The target was a coiled coil domain-containing protein from a Myxococcales bacterium: MTDLNEKIQEELDELRGLRDDLKVQVHLGKLEAQERFEQAEKSWAHVEGKLKVLANESRESAESVGEALKLTLSEIRDAYRNLRELL

The starting binder was a nanobody, numbered here sequentially rather than by an antibody scheme: QVQLQESGGGLVQAGGSLRLSCAVSGSILSYGVNDWYRQAPGKQRELVASLNHSGRTVYADSVKGRFTITRDNAKNTVYLQMNSLKPEDTAVYYCHADIPINPRFFIYQDYWGQGTQVTVSS

Modelled complex:
């Protein structure tokens, strides 16, 4: 649990940094890049919901929600990688 | 509640310099993006400069090499140094922040200042 939370927090910090970098770059990008960035922003709402569950739920719920969270973070990471290629 | 307050605008001759300041209250500058925009009469608002927490910047082509955006976290303030000013730089300049409300949760919100007038005379 402690190692899992630490790994998730590290990935969140990394993705937050990537988000901030891409936000700066899409100001100068084509409309397509701006649209892809906005789509990834919607996925962050799902991350937030799962983080709230992890903060308040039992250990059994936390395991399944933790796996779903990893998938959502992977999707966001892929979206950012693809967006960075367009820029 | 987060508030952004611009200062440092005014009248300056072409070739001169001004330094705009944007004081942020109600939040500590951390993650996020800080920007300067400008709007000249009859024109759409345009991005001038953007800066993130790690120091990455972008500038509009029209201001590259003349303007510099910086941030002073200790003073919770964002700056725009404007050198070699031209009459075309005449506009209302707006400070903008796209920053997280709560660093534990991933909610970003946009905040705008009221604007400060910069007038460059020939």
């Amino acid at each position: 649990m402690t190692d899992l939370n630490e790994k998730i927090q590290e990935e969140l910090d990394e993705l937050r940094g990537l988000r901030d970098d891409l936000k700066v770059q899409v100001h100068l990008g084509k409309l397509e890049a701006q649209e892809r960035f906005e789509q990834a922003e919607k996925s962050w709402a799902h991350v937030e919901g799962k983080l709230k569950v992890l903060a308040n739920e039992s250990r059994e719920s936390a395991e399944s929600v933790g796996e779903a969270l990893k998938l959502t973070l992977s999707e966001i990471r892929d979206a950012y990688r693809n967006l960075r290629e367009l820029l | 509640q987060v508030q952004l307050q611009e200062s440092g605008g005014g009248l300056v001759q072409a070739g001169g310099s001004l330094r705009l300041s944007c004081a942020v209250s109600g939040s500590i500058l951390s993650y996020g993006v800080n920007d300067w925009y400008r709007q000249a009469p009859g024109k759409q608002r345009e991005l001038v400069a953007s800066l993130n927490h790690s120091g990455r910047t972008v500038y509009a082509d029209s201001v590259k090499g003349r303007f510099t955006i910086t941030r002073d976290n200790a003073k919770n303030t964002v700056y725009l140094q404007m050198n070699s000013l031209k009459p075309e730089d005449t506009a209302v300049y707006y400070c903008h922040a796209d920053i997280p409300i709560n660093p534990r949760f991933f909610i970003y919100q946009d905040y705008w200042g009221q604007g400060t007038q910069v007038t460059v005379s020939s």

The site was helical, covering target residues from Leu12 to Leu28 and a second stretch around Trp44 and Glu48. It mixed charged side chains, including Arg16, Arg19, Asp20 and Asp21, with nonpolar ones such as Val24. The nanobody's CDR1 and CDR2 loops lay along the first stretch, while CDR3 reached both. Every structure and binding outcome here was predicted by computer, and none was measured in the laboratory.

## Step 1: Position 50

We began with arginine in place of Ser50, in CDR2, and the result was a predicted loss. The serine had rested against the target's Val24, whereas the variant could not be placed with confidence. A long, charged side chain was probably a poor fit beside that nonpolar residue.

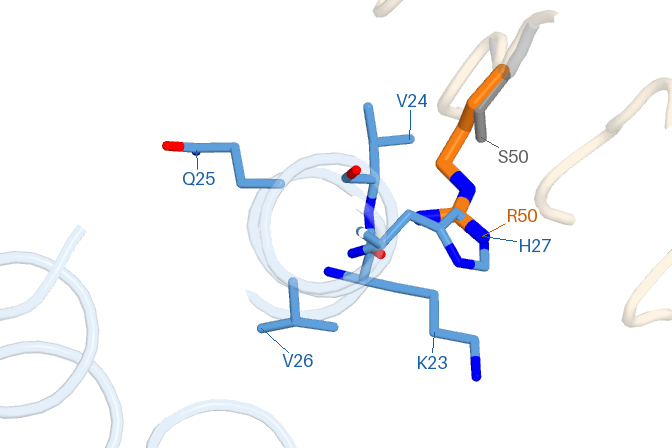
Arginine in place of Ser50, overlaid on the earlier pose near the target's Val24 and His27, with the old side chain gray, the new one orange and target residues blue. The close-ups each come from a single predicted structure, whose polar contacts are dashed; only those that persist from model to model count as bonds in the text.

## Step 2: Position 107

Phenylalanine in place of Ile107, in CDR3, came out level in the prediction. Both side chains lay against the target's Glu48, so the ring apparently added little that isoleucine did not supply. The starting design remained the current lead.

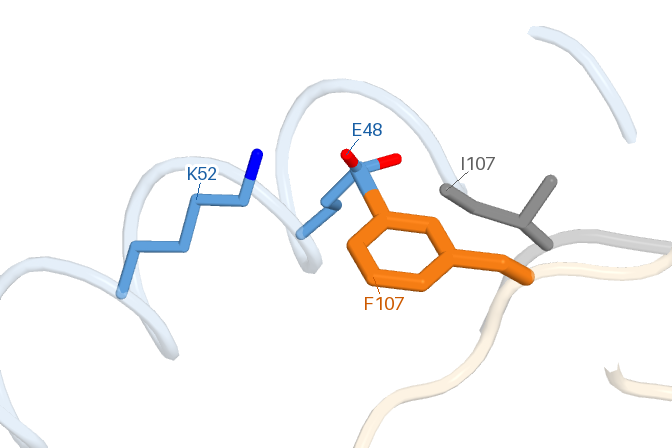
Phenylalanine in place of Ile107, with the target's Glu48 and Lys52.

## Step 3: Positions 54, 105 and 106

This step combined arginine in place of Ser54 in CDR2 with threonine in place of Phe105 and tyrosine in place of Phe106 in CDR3. Together they gave a predicted gain and became the current lead.

Ser54 had only grazed the target's Asp21; arginine formed a salt bridge with it and lay against Gly17. Thr105 traded the old ring's packing on the target's Glu48 and Lys52 for a hydrogen bond to Glu48. Tyr106 kept the contacts with the target's Arg16 and Trp44, left Arg19, reached Leu12 and Leu51, and bonded to Glu48 through the backbone.

Elsewhere, the binder's Arg56 lost its salt bridge to Asp21, and its Pro103 lost a backbone hydrogen bond to Arg16. Better charge pairing and broader packing may have outweighed these losses, but no single substitution could be credited.

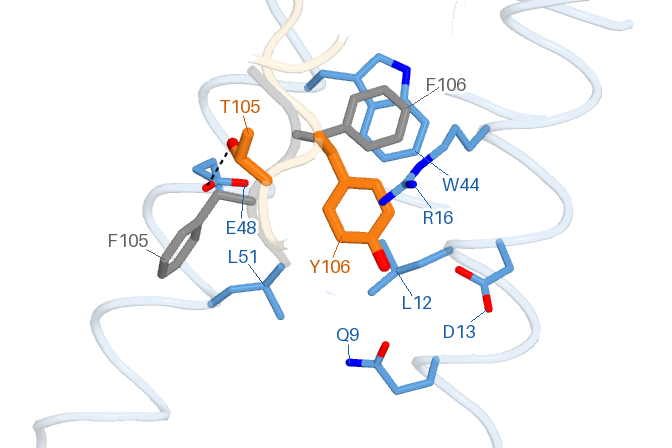
Tyrosine in place of Phe106 and threonine in place of Phe105, with target residues including Leu12, Arg16, Trp44 and Glu48.

## Step 4: Position 108

With phenylalanine in place of Tyr108, in CDR3, the design fell far behind in the prediction. Tyrosine had packed against the target's Arg19 and Asp20 and hydrogen-bonded to Asp20. The variant lacked only a hydroxyl yet had no reliable pose, suggesting that this bond helped anchor the loop.

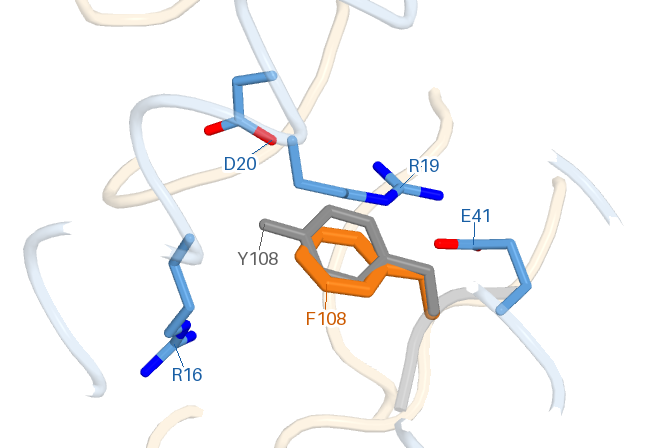
Phenylalanine in place of Tyr108, near the target's Arg19 and Asp20.

## Step 5: Position 52

Arginine in place of Asn52, in CDR2, brought a large predicted loss. Asparagine had hydrogen-bonded to the target's Asp21 and the backbone of Asp20, while touching Asp20 and Val24. Arginine might seem a natural partner for those acids, but no dependable complex emerged, perhaps for lack of room.

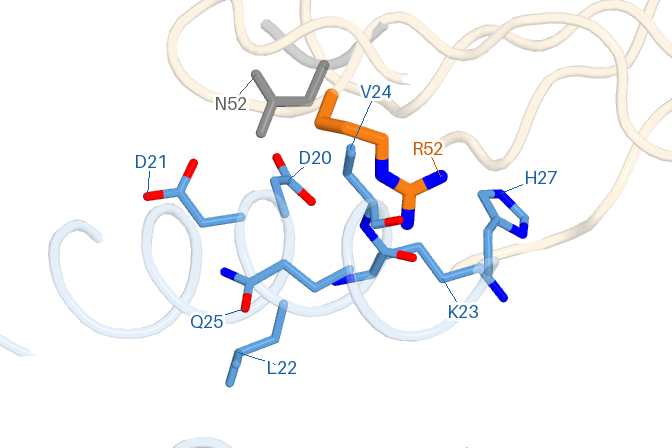
Arginine in place of Asn52, overlaid on the earlier pose near the target's Asp20, Asp21 and Val24.

## Step 6: Position 105

Next came valine in place of Thr105, which finished far behind in the prediction. Valine has nearly threonine's shape, but carries a methyl where threonine has a hydroxyl. It could not reproduce that group's hydrogen bond to the target's Glu48, which may be why its pose was uncertain.

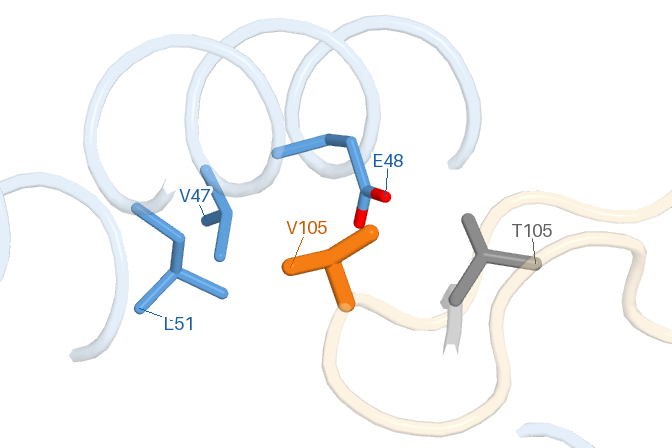
Valine in place of Thr105, overlaid on the earlier pose beside the target's Glu48.

## Step 7: Positions 31, 51 and 106

Alanine in place of Tyr31, phenylalanine in place of the binder's Leu51 and serine in place of Tyr106 produced a large predicted loss, with no trustworthy pose. Both tyrosines had leaned on the target's Arg16, and Tyr106 had also covered the patch around Trp44. The leucine had scarcely reached the target's Val24. Removing so much aromatic surface was a plausible cause, though the substitutions could not be separated.

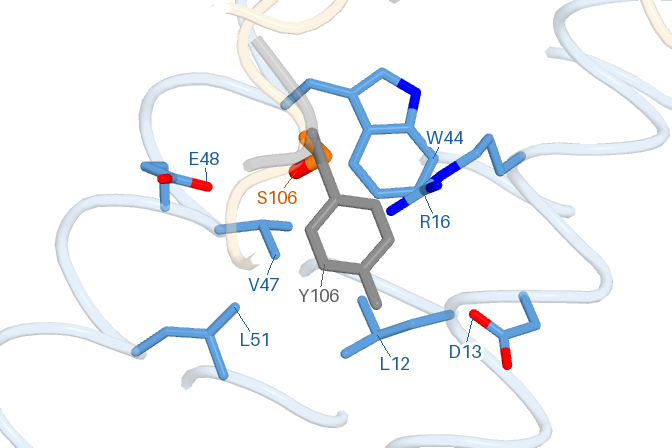
Serine in place of Tyr106, overlaid on the earlier pose near the target's Leu12, Arg16 and Trp44.

## Step 8: Position 108

For tryptophan in place of Tyr108, the predicted loss was large, and the binder's placement was unresolved. Tryptophan can donate a hydrogen bond, but from a different point on a bulkier ring. It probably could not match tyrosine's approach to the target's Asp20.

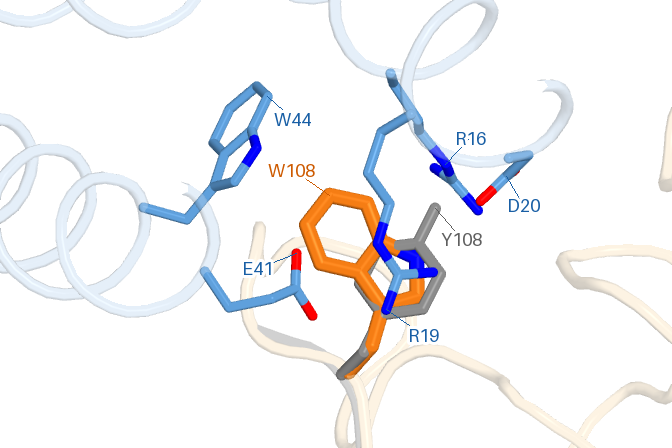
Tryptophan in place of Tyr108, with the target's Arg19, Asp20 and Trp44.

## Step 9: Positions 31, 52 and 57

A design with glutamate in place of Tyr31, methionine in place of Asn52 and valine in place of Thr57 came out far behind in the prediction. Tyr31 had contacted the target's Arg16, and Thr57 had only brushed Val24. Methionine could not supply asparagine's side-chain hydrogen bonds at the target's Asp20 and Asp21. That made it a suspect, but with several changes and no reliable pose, the cause stayed open.

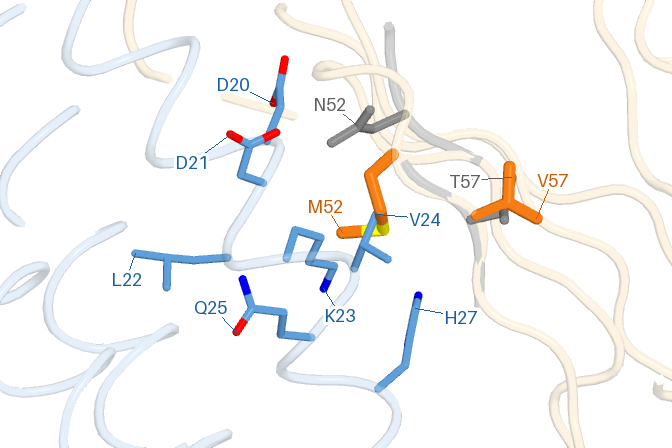
Methionine in place of Asn52 and valine in place of Thr57, overlaid on the earlier pose near the target's Asp20, Asp21 and Val24.

## Step 10: Position 54

Isoleucine in place of Arg54 led to a large predicted loss, leaving the pose in doubt. Arginine had lain over the target's Gly17 and paired with Asp21. A branched hydrocarbon offers an acid no partner, so the charge probably mattered, particularly since the binder's Arg56 no longer made that salt bridge.

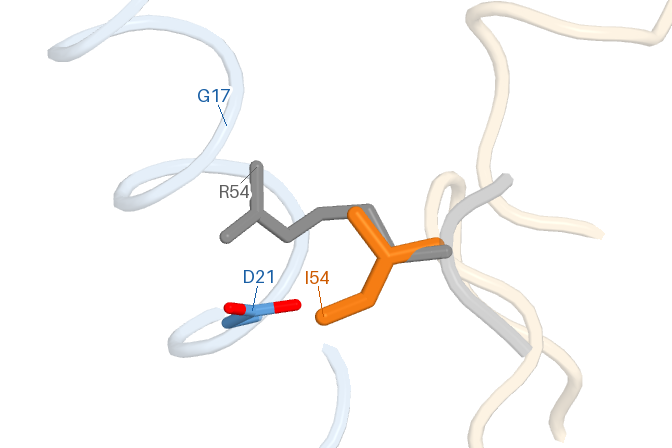
Isoleucine in place of Arg54, overlaid on the earlier pose beside the target's Gly17 and Asp21.

## Step 11: Positions 31, 32 and 58

Here we had serine in place of Tyr31, asparagine in place of Gly32 and isoleucine in place of Val58, and the prediction put them far behind. The original residues had, respectively, touched the target's Arg16, made a backbone hydrogen bond to Asp20, and packed against Val24 and Leu28. No convincing complex was found. Adding a side chain at the glycine might have distorted CDR1, but this was not tested alone.

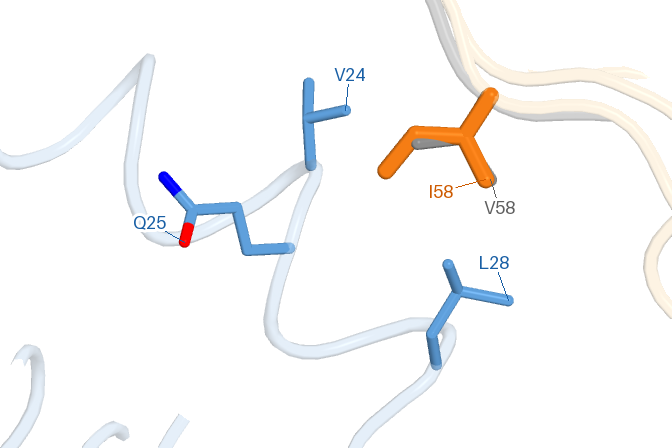
Isoleucine in place of Val58, overlaid on the earlier pose near the target's Val24 and Leu28.

## Step 12: Position 105

Serine in place of Thr105 came out ahead in the prediction and became the current lead. The hydrogen bond to the target's Glu48 survived. Over in CDR2, Ser50 regained contact with the target's Val24, and Arg56 recovered its salt bridge to Asp21 while leaving Gln25. Taken with the valine result, this suggested that the hydroxyl was the useful part, and that shedding the methyl let the binder settle differently.

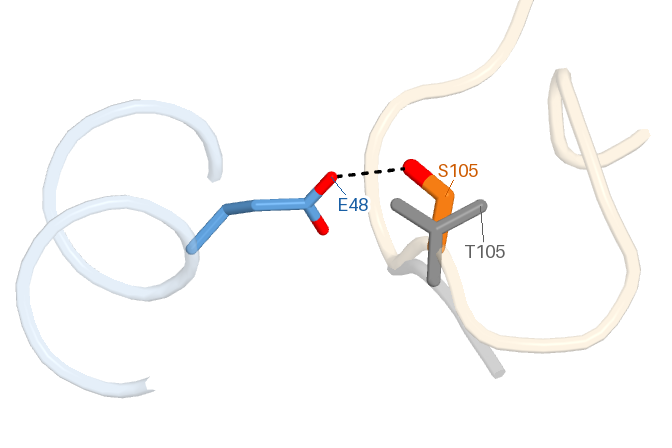
Serine in place of Thr105, beside the target's Glu48.

## Step 13: Positions 33, 106 and 108

A large predicted loss followed from aspartate in place of Val33, glutamate in place of Tyr106 and histidine in place of Tyr108. Val33 had packed against the target's Lys23 and Val24. Tyr106 had covered the Trp44 patch and by now also hydrogen-bonded to the target's Gln9, while Tyr108 had held Asp20. The variant had no credible pose. Acids seemed ill suited to those packing sites, although any of the substitutions could have been responsible.

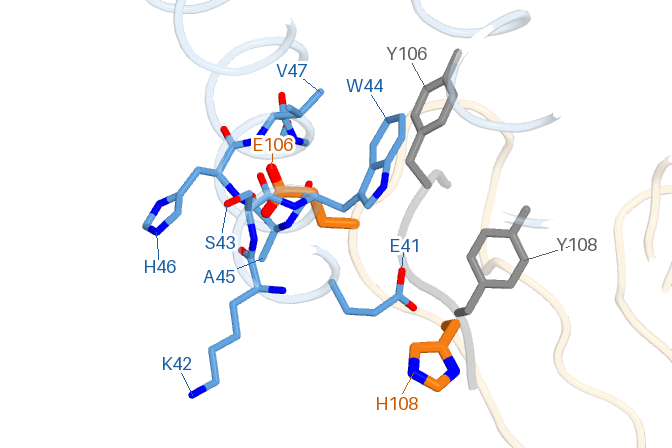
Glutamate in place of Tyr106 and histidine in place of Tyr108, overlaid on the earlier pose near the target's Trp44 and Glu48.

## Step 14: Position 52

Serine in place of Asn52 delivered a large predicted gain and became the current lead. It kept the hydrogen bond to the target's Asp21 and packed against Asp20 and Asp21, giving up the bond to Asp20's backbone and the contact with Val24.

The effects spread. The binder's Ser50 gained a hydrogen bond to the target's His27, Arg54 a salt bridge to Glu14, and Ser105 a backbone hydrogen bond to Arg16. Meanwhile, the binder's Arg56 lost its salt bridge to Asp21, Asp98 its packing on Lys23, and Tyr106 its bond to Gln9. A smaller polar residue may have let the loops seat better, consistent with arginine's loss at this position.

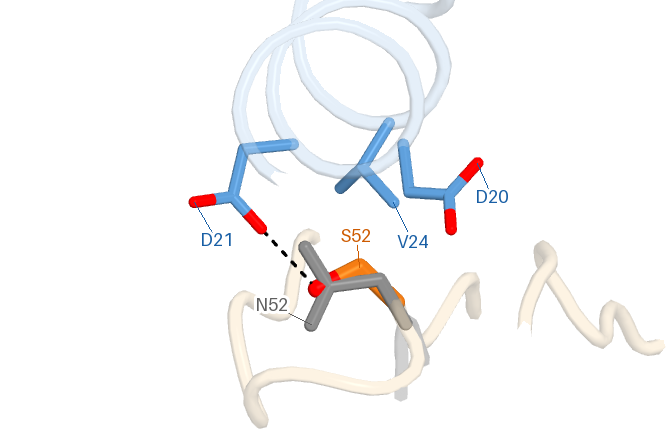
Serine in place of Asn52, with the target's Asp20, Asp21 and Val24.

## Step 15: Position 108

Phenylalanine in place of Tyr108, tried now on the current lead, came out behind in the prediction. This time the contacts could be read: the ring stayed on the target's Arg19 but lost both packing and hydrogen bonding with Asp20. New packing between the binder's Asp35 and the target's His27 apparently did not compensate. The loss was milder than before, perhaps because the surrounding interface had improved.

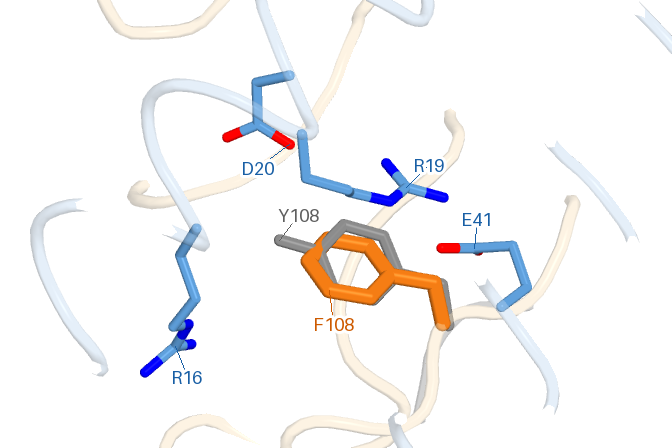
Phenylalanine in place of Tyr108, with the target's Arg16, Arg19 and Asp20.

## Step 16: Position 31

Asparagine in place of Tyr31, in CDR1, left predicted binding about the same and was not kept. It preserved the packing against the target's Arg16 and added a hydrogen bond to it, while the binder's Arg54 lost its salt bridge to Glu14. These changes may have cancelled out. A ring did not appear essential here.

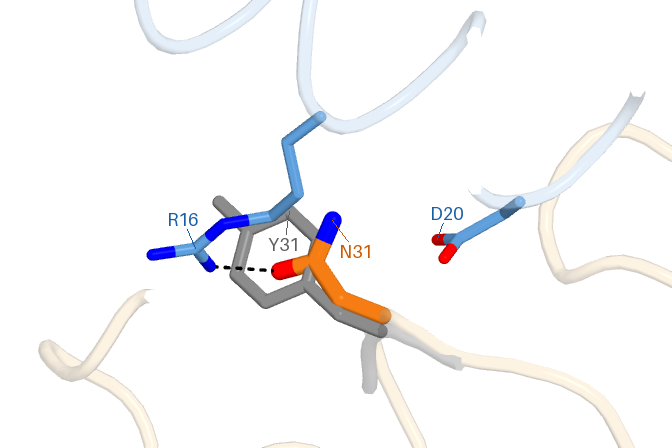
Asparagine in place of Tyr31, near the target's Arg16 and Asp20.

## Step 17: Position 58

Tryptophan in place of Val58, in CDR2, registered a predicted loss. Valine had touched both Val24 and Leu28 on the target, but tryptophan kept only Leu28. The binder's Asp35 and Ser50 lost their hydrogen bonds to His27, and Ser105 its backbone bond to Arg16, although Tyr106 gained a bond to that arginine. The bulky ring probably nudged the binder out of position.

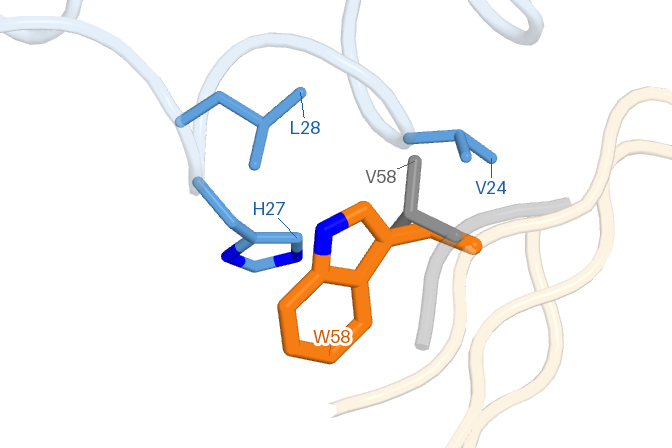
Tryptophan in place of Val58, with the target's Val24, His27 and Leu28.

## Step 18: Positions 32, 33 and 53

Aspartate in place of Gly32, tyrosine in place of Val33 and leucine in place of His53 landed far behind in the prediction, without a reliable pose. Gly32 and His53 had both hydrogen-bonded to the target's Asp20, and Val33 had packed against Asp20, Lys23 and Val24. Charge repulsion, crowding and a missing polar partner were all possible explanations.

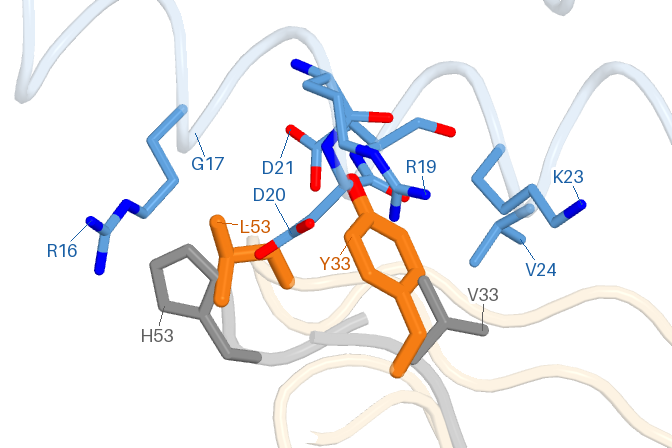
Tyrosine in place of Val33 and leucine in place of His53, overlaid on the earlier pose near the target's Asp20, Lys23 and Val24.

## What the target favored

The best design came from step 14, with serine in place of Asn52, arginine in place of Ser54, serine in place of Phe105 and tyrosine in place of Phe106. It finished far ahead of the start in the prediction, with a confidently modelled interface.

Its sequence was: QVQLQESGGGLVQAGGSLRLSCAVSGSILSYGVNDWYRQAPGKQRELVASLSHRGRTVYADSVKGRFTITRDNAKNTVYLQMNSLKPEDTAVYYCHADIPINPRSYIYQDYWGQGTQVTVSS

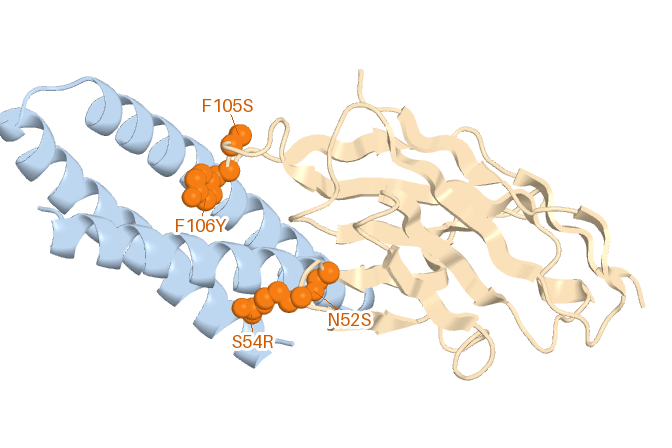
The whole final complex, with the target pale blue, the binder pale orange and the side chains that differ from the start as orange spheres.

The predictions favored well-placed polar partners for the target's acids. Asp20 was met by the binder's Gly32 backbone, His53 and Tyr108, where tyrosine beat both other rings tested alone. Asp21 suited a small serine at binder position 52 and an arginine at 54, which also reached Glu14. Glu48 suited a small hydroxyl-bearing residue at 105. The binder's Asp98 paired with the target's Arg19, and its Asp35 and Ser50 bonded to His27, though neither aspartate was varied.

For packing, the favored design kept compact valines at 33 and 58 against the target's Val24, and tyrosine at 106 across Leu12, Arg16, Trp44 and Leu51, although the evidence for 33 and 106 came only from combined substitutions. Positions 31 and 107 each tolerated an alternative. The predictions argued against bulky side chains at 50, 52 and 58, and against removing the charge at 54 or the hydroxyls at 105 and 108.